# Mutational analysis of a minibinder against an ATPase

The surface covered by the starting binder combined a short helix, neighbouring loops and part of a β-sheet, and offered a mixture of small nonpolar and charged side chains. It belonged to the target, an ATPase or possibly one domain of one. The structures and binding effects described here were computed predictions, presumably reasonable, and were not measured.

Target sequence: MKQRSQSERVRPARWSPFAVEPIHNRYRQPDKAPAASCCPVCGAVYLKGRWLWRSPPPGATSLICSACQRAADQMPAARIHLSGDFEAAHREEILTLARHREADLRADHPMERIMAVESTSSGTDILTTGFHLARDIGHAIHHAFHGHLTFDYGNAETELHVKWSR

Starting binder sequence: SRAEELKREMERVYREYLARIEEAARRGDVEEAERLYEEAMRELKALMYQALRERNNMDQDELRELFKILISHLQALRQAYRRAAQ

Predicted starting complex, target first:
Amino acid sequence: MKQRSQSERVRPARWSPFAVEPIHNRYRQPDKAPAASCCPVCGAVYLKGRWLWRSPPPGATSLICSACQRAADQMPAARIHLSGDFEAAHREEILTLARHREADLRADHPMERIMAVESTSSGTDILTTGFHLARDIGHAIHHAFHGHLTFDYGNAETELHVKWSR
Amino acid sequence: SRAEELKREMERVYREYLARIEEAARRGDVEEAERLYEEAMRELKALMYQALRERNNMDQDELRELFKILISHLQALRQAYRRAAQ
């Protein structure tokens, strides 16, 4: 039996809005990127190894940023799994805190976004395009509401999995 | 306008696939629901790719709105197909 979804990782990256890249590496910026690039979708600008919110310089090339590409592929960098009776009773308050953390990081960290919020049979998943935001959200929830928090970092190709329960 | 035409096409594709995914989910047909989701993702992304090719006919706010619509539709389809997997 073929591992169809796993065999996707053998396709090389291409210059396109929705290029396929190996596993999570397909969302990394190429080491030899042009001097400046601009995401035609969100407007973030890549300069000197960083994505920034600023006006694109003259001659910037178009490059779909990793956050937009992950969103279009529905391939989050991290998942925050929230569960428990307290979570069920306070879901909106917890999600509001998560959105505030995203807003706080937004100016300096364009690639760190909440991609989706999904209901599950055991609680709520928050999916993010960057693992730093997921870690920050996990810590903020634990600080505000306590409970049990764990971080599970995968091997080279897996995403960060944050679990919180109360 | 061209942006409005693309929005309508995205909506048409979304509604067709949502109905089919939900029907497969009601039957418990996980493989069919997943196949339909992957097809819908390819078709919706193709419309967004076309918008990017034609971006000179749209301003940045219109293009950003199309992308938000794409993401909203993909999330809803994913939720529908995940229901079949449960």
């Amino acid at each position: 039996m073929k591992q169809r979804s796993q065999s996707e990782r053998v396709r090389p990256a291409r210059w396109s809005p929705f290029a396929v890249e190996p596993i999570h590496n397909r969302y990394r910026q190429p080491d030899k990127a042009p001097a400046a690039s601009c995401c035609p979708v969100c407007g973030a600008v890549y300069l000197k190894g960083r994505w920034l919110w600023r006006s694109p310089p003259p001659g910037a090339t178009s490059l779909i940023c990793s956050a937009c590409q992950r969103a279009a592929d529905q391939m989050p960098a991290a998942r925050i799994h929230l569960s428990g009776d307290f979570e069920a009773a306070h879901r909106e308050e917890i999600l509001t805190l998560a959105r505030h953390r995203e807003a706080d990081l937004r100016a300096d960290h364009p690639m760190e976004r909440i991609m989706a919020v999904e209901s599950t049979s055991s609680g709520t998943d928050i999916l993010t395009t960057g693992f730093h935001l997921a870690r920050d959200i996990g810590h903020a929830i634990h600080h505000a509401f306590h409970g049990h928090l764990t971080f599970d970092y995968g091997n080279a190709e897996t995403e960060l999995h944050v679990k919180w329960s109360r | 306008s061209r942006a409005e035409e693309l929005k309508r096409e995205m909506e048409r594709v979304y509604r067709e696939y949502l109905a089919r995914i939900e029907e497969a989910a009601r039957r418990g047909d996980v493989e069919e629901a997943e196949r339909l989701y992957e097809e819908a993702m390819r078709e919706l992304k193709a419309l967004m790719y076309q918008a990017l090719r034609e971006r000179n006919n749209m301003d940045q706010d219109e293009l950003r709105e199309l992308f938000k619509i794409l993401i909203s539709h993909l999330q809803a389809l994913r939720q529908a197909y995940r229901r079949a997997a449960q």

The 86-residue minibinder presented its second and third helices to this surface. Helix 2 reached target P40, V41, I64, A72 and D73, while helix 3 ran from target P40 past the short helix to target E118. Each mutant of the binder was made from, and compared with, the best design so far, termed the template.

1. R82->N replaced an arginine late in helix 3 that formed a salt bridge with target E118. Checked in silico, it looked like a downgrade. The asparagine only grazed E118, and the binder shifted on the target. A short, neutral amide probably could not substitute for a long cation reaching the carboxylate.

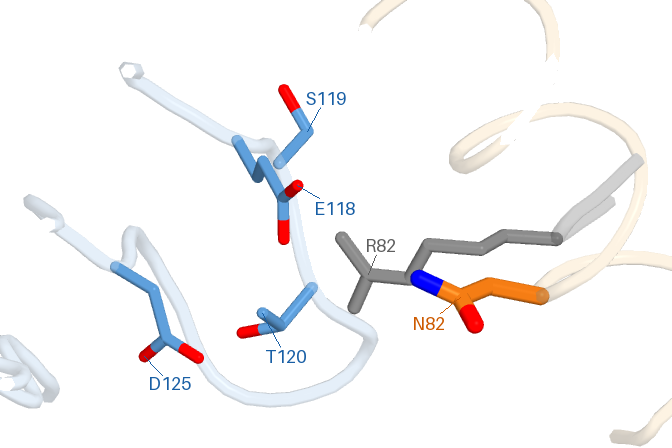
Close-up of R82->N near target E118, S119, T120 and D125, with the old side chain in gray, the new one in orange and target residues in blue. In every panel, a dashed line is a polar contact in that particular model; the description keeps to bonds found in a majority of the models.

2. R78->L + R82->E changed both helix 3 arginines that paired with target E118. Introducing them greatly lowered the predicted affinity, and no reliable binding mode was found. Removing the positive charges and placing an acid near E118 plausibly turned attraction into repulsion, although this mutant could not apportion the loss between the mutations.

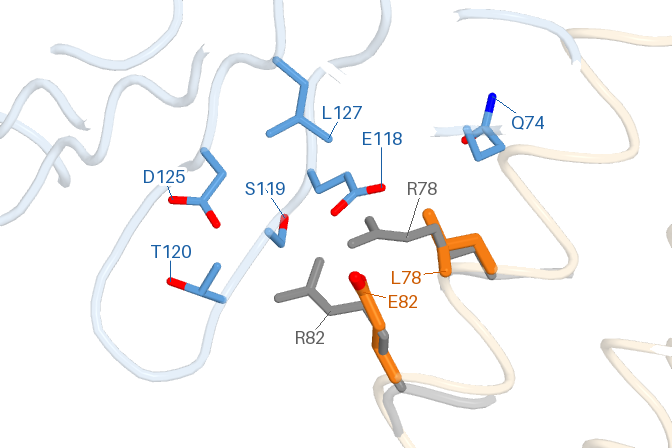
R78->L + R82->E, overlaid on the template's pose, with target Q74, E118, D125 and L127.

3. Y49->D altered a helix 2 tyrosine that had no persistent contact with the target. Relative to the template, the mutation was predicted to be detrimental to binding. The aspartate also found no lasting partner, and binder R64 was no longer close to the similarly charged target R106. Neither observation explained the decline.

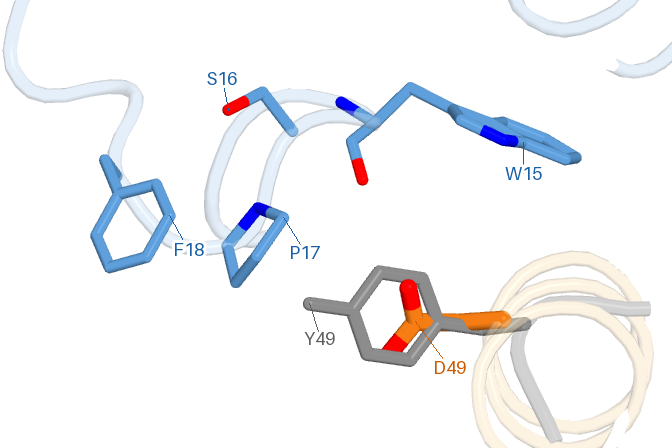
Y49->D with target W15, S16, P17 and F18.

4. L70->F enlarged a helix 3 residue that lay in marginal contact with target A72. Modelled binding was stronger, and this mutant became the template. The phenylalanine packed against A72, suggesting that its ring covered a small nonpolar surface that leucine scarcely reached. Elsewhere, binder Q75 ceased to pack on target A116, and binder R64 lost its proximity to target R106.

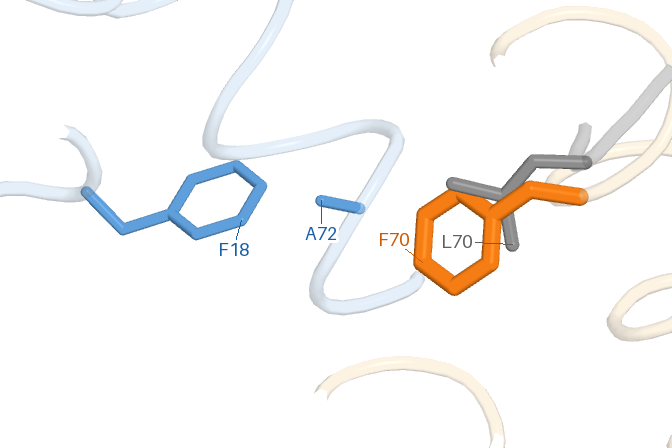
L70->F with target F18 and A72.

5. R78->S shortened a helix 3 side chain that formed a salt bridge with target E118 while lying near the positive target R79. In silico, this looked like a severe downgrade. The complex could no longer be placed with confidence. Since R82 was still present, the result suggested that R78 was needed in its own right, and that its pairing with E118 outweighed any repulsion from target R79.

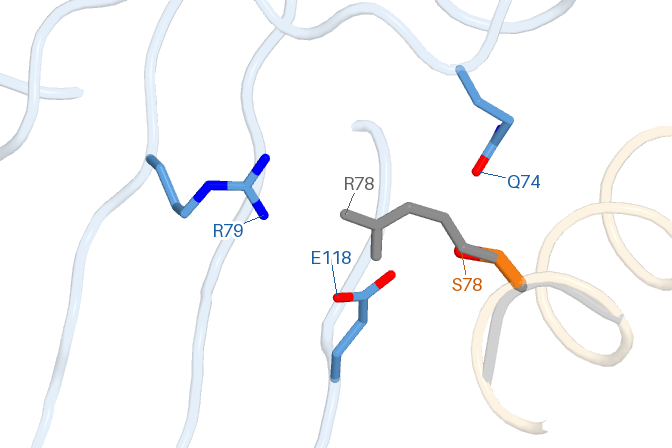
R78->S, overlaid on the template's pose, with target Q74, R79 and E118.

6. R82->V substituted a small, branched hydrocarbon for the other arginine bridging to target E118. The mutation lowered the computed affinity. Valine made no stable contact, the binder moved, and its F67 no longer packed on target A72. As with asparagine, the missing charge and reach probably loosened this end of helix 3.

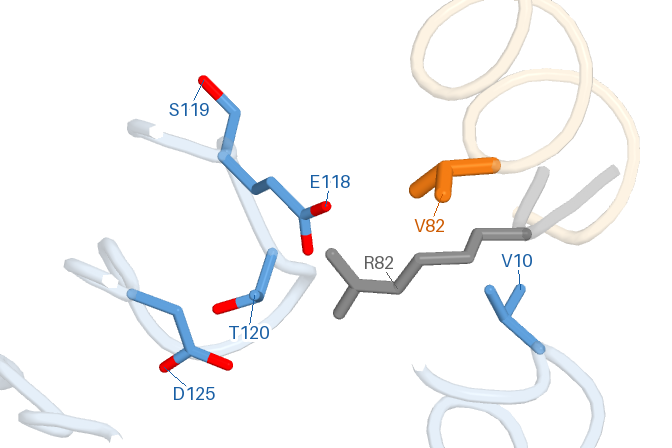
R82->V with target E118, S119, T120 and D125.

7. L63->I exchanged a helix 3 leucine, packed against target P40, for its β-branched isomer. The mutation was predicted to benefit binding and was carried forward alongside L70->F. Isoleucine itself only brushed target P40 and V41, but binder L52 gained packing on V41. The benefit may therefore have been indirect, with the altered shape letting helix 2 settle against this nonpolar loop.

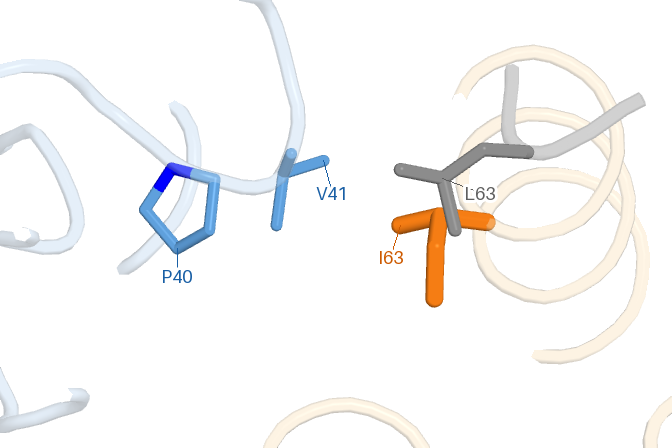
L63->I with target P40 and V41.

8. Q75->R replaced a helix 3 glutamine that, in the current template, hydrogen-bonded to the backbone of target M115 and packed on target A116. Predicted binding was weaker. Arginine kept the packing but lost the hydrogen bond, and binder R55 came off target P40. A long, charged side chain may have fitted poorly against this strand.

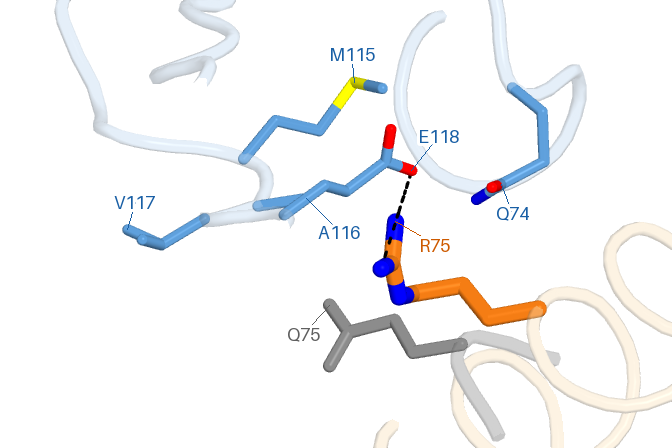
Q75->R with target Q74, M115, A116, V117 and E118.

9. L74->E + Q79->H changed two helix 3 residues: the leucine packed on target Q74, and the glutamine lightly touched target V117 and E118. Checked computationally, the pair looked like a major downgrade. No dependable pose remained. Placing a carboxylate at a packing position was a plausible cause, because burying charge is costly, but the histidine's contribution was not isolated.

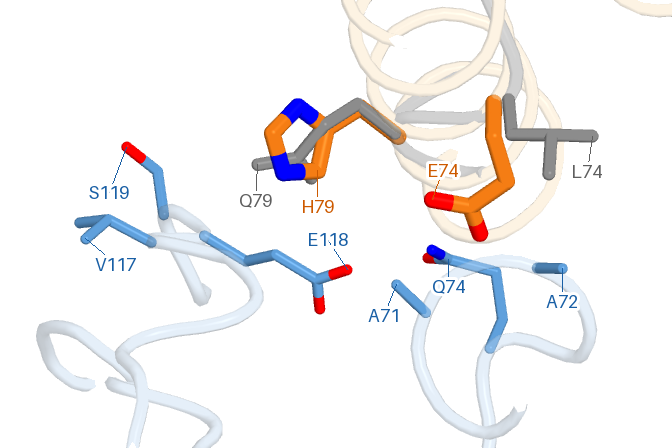
L74->E + Q79->H, overlaid on the template's pose, with target A72, Q74, V117 and E118.

10. Q75->V removed the amide that bonded to the backbone of target M115, shortening the side chain lying on target A116. Introducing it left the predicted affinity about the same, and the template was retained. Valine made only glancing contacts with target Q74, A116, V117 and E118. Binder R78 gained a hydrogen bond to target Q74, while binder Y49 lost one that it had by now formed with target Q69. The M115 bond thus appeared dispensable, so its loss alone probably did not explain mutant 8.

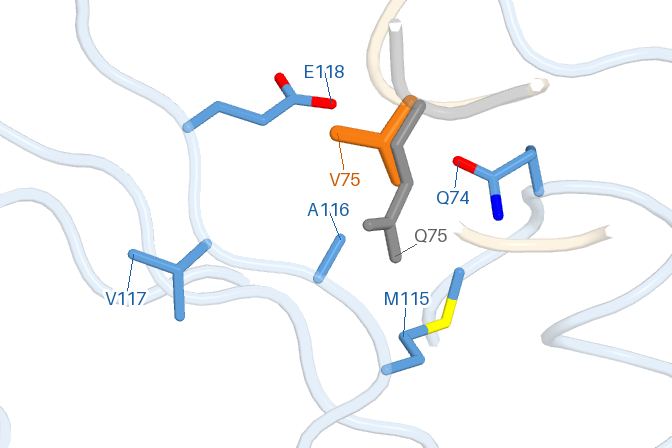
Q75->V with target Q74, M115, A116, V117 and E118.

11. R55->A truncated a helix 2 arginine that packed on target P40 and hydrogen-bonded to target S62. The mutation was predicted to be neutral and was not kept. Alanine had no regular partner and binder L52 lost its packing on target V41, but binder R64 gained a hydrogen bond to the V41 backbone. Either the arginine's contacts were worth little or the new bond compensated.

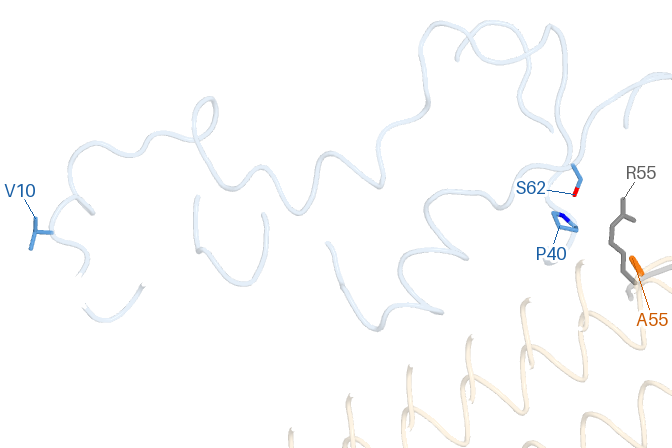
R55->A with target V10, P40 and S62.

12. Q86->N shortened the binder's final residue, which lay beyond helix 3 and just reached target S121. Computed binding was essentially unchanged, so the template stood. Asparagine made no sustained contact, and binder R55 stopped packing on target P40. The terminal amide was probably too peripheral to contribute much.

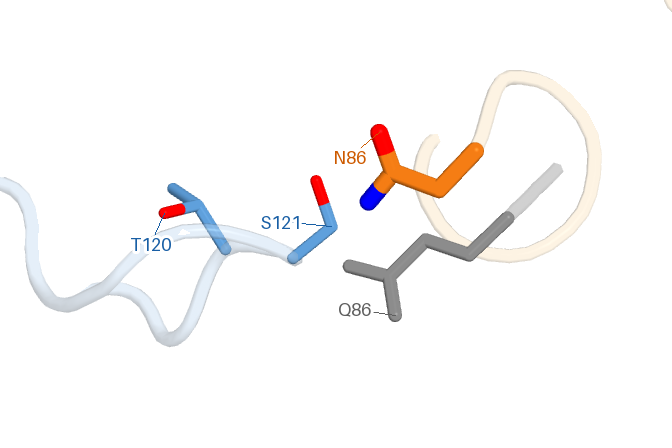
Q86->N with target T120 and S121.

13. F70->Y + I71->L modified adjacent helix 3 residues packed on target A72 and A71, respectively. In silico, the pair looked like an even trade and was not adopted. Both packing contacts survived, and the tyrosine added a hydrogen bond to the A72 backbone. The pose shifted: binder Y49 left target Q69 for A72 and D73, binder R55 packed on target S62, and binder L52 lost target P40 and V41. These gains and losses may have cancelled.

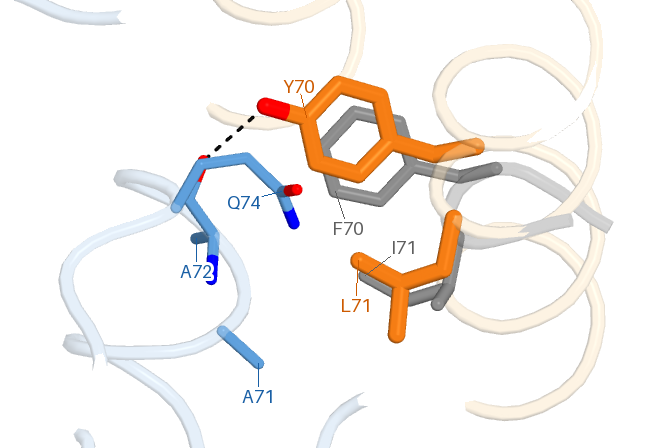
F70->Y + I71->L with target A71, A72 and Q74.

14. K45->E + Q86->E introduced acids in place of the helix 2 lysine salt-bridged to target D73 and the terminal glutamine that skimmed target S121. Together they sharply reduced the predicted affinity, leaving no credible docked arrangement. Charge reversal opposite D73 was the likelier cause, given the tolerance of position 86 in mutant 12, but neither acid was tested alone.

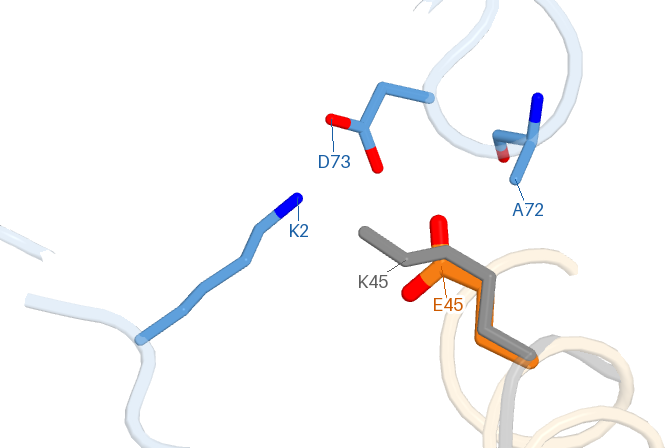
K45->E, overlaid on the template's pose, with target K2, A72 and D73.

15. Y49->S + Q75->N shortened the helix 2 residue hydrogen-bonded to target Q69 and the helix 3 residue contacting target M115 and A116. The combination was predicted to be beneficial and became the template. In a shifted pose, S49 hydrogen-bonded to target W15 and packed on target P17, while N75 bonded to target Q74 and the M115 backbone. Binder L52 exchanged target I64 for P17 and F18, and binder L74 gained target A72. A small, neutral residue at 49 may have let helix 2 engage the target's aromatic loop, although the credit could not be divided between the mutations.

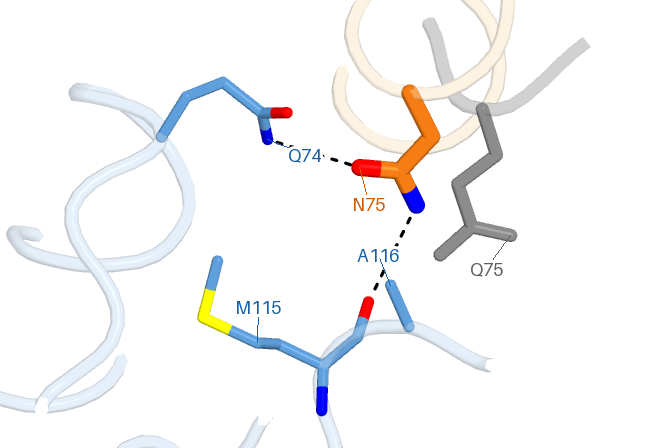
Q75->N with target Q74, M115 and A116.

16. I71->V trimmed the helix 3 side chain packed against target A71. Modelled binding was about the same, and the mutation was not retained. Valine still packed on A71, so the extra carbon of isoleucine seemed unnecessary. Binder K45 came near the positive target R26 without an evident net penalty.

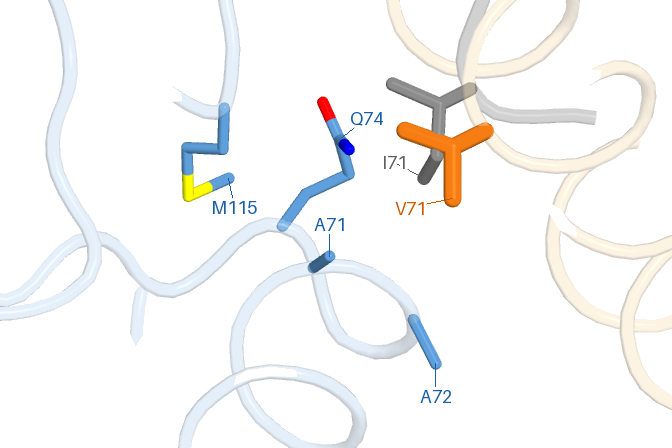
I71->V with target A71, A72, Q74 and M115.

17. R53->I + I71->V combined the same trimming opposite target A71 with replacement of a helix 2 arginine that had no consistent target contact. The computed comparison showed little difference, and the template stayed. V71 again packed on A71, and I53 remained unengaged. Read with mutant 16, this suggested that position 53 contributed little to the interface.

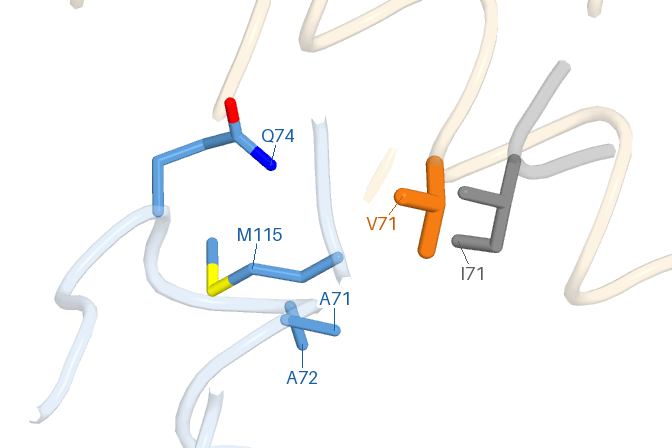
I71->V in the double mutant, with target A71, A72, Q74 and M115.

18. R78->N replaced the helix 3 arginine that now hydrogen-bonded to target Q74 as well as pairing with target E118. Introducing it lowered the predicted affinity greatly. Asparagine scarcely reached either partner, and binder L52 lost its packing on target F18. As with serine, polarity alone appeared insufficient without the length and charge of arginine.

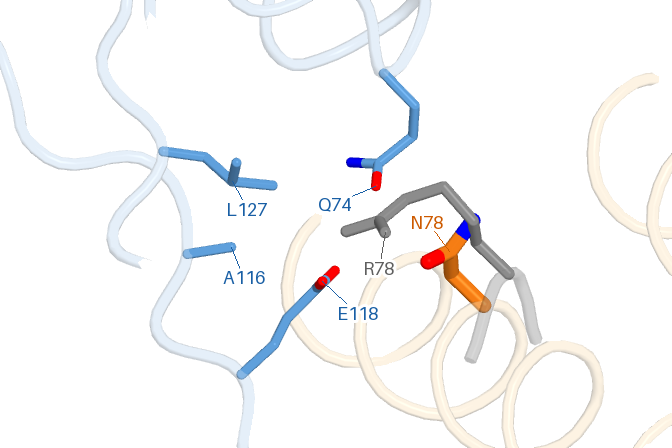
R78->N with target Q74, A116, E118 and L127.

The best design overall was mutant 15, which carried Y49->S + L63->I + L70->F + Q75->N. It was predicted to bind far better than the starting design, with a confidently modelled interface.

Final binder sequence: SRAEELKREMERVYREYLARIEEAARRGDVEEAERLYEEAMRELKALMSQALRERNNMDQDEIRELFKIFISHLNALRQAYRRAAQ

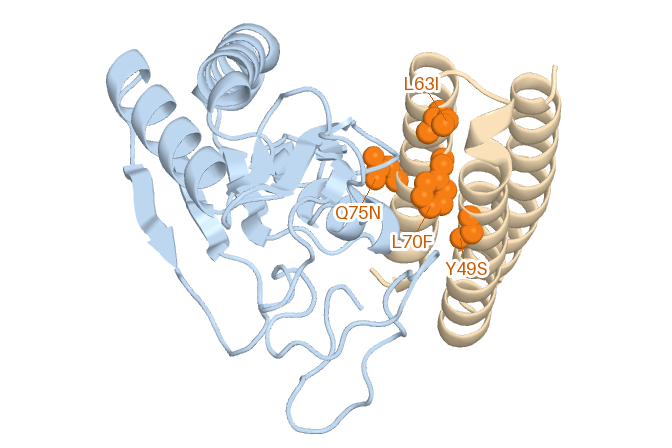
The final complex, with the target in pale blue, the binder in pale orange and side chains that differ from the start as orange spheres.

Taken together, the predictions favored a nonpolar centre flanked by positive charges. In the final model, binder L52 and F67 covered target W15 and V41, with L52 extending to P17, F18 and P40, and F67 to C68, A71 and A72. Binder Q60 and R64 hydrogen-bonded to the backbone of the target's P40–C42 loop. None of these binder residues was mutated, so their importance rested on contacts alone. Around them, the predictions preferred an aromatic ring at binder position 70 and isoleucine at 63, accepted isoleucine or valine at 71, and supported keeping leucine at 74. The short, neutral polar pair S49 and N75 was favored as a combination.

The clearest predicted requirement was arginine at binder position 78, facing target E118 and Q74. Lysine at 45, opposite target D73, also appeared worth keeping. Arginine at 82 outperformed asparagine and valine in earlier templates, although the final model placed it near target R79 without its original salt bridge. Positions 53, 55 and 86 tolerated the neutral replacements tried. The predictions argued against short, uncharged residues at 78 or 82, aspartate at 49 and arginine at 75, and, on the less direct evidence of double mutants, against acids at 45, 74 and 82.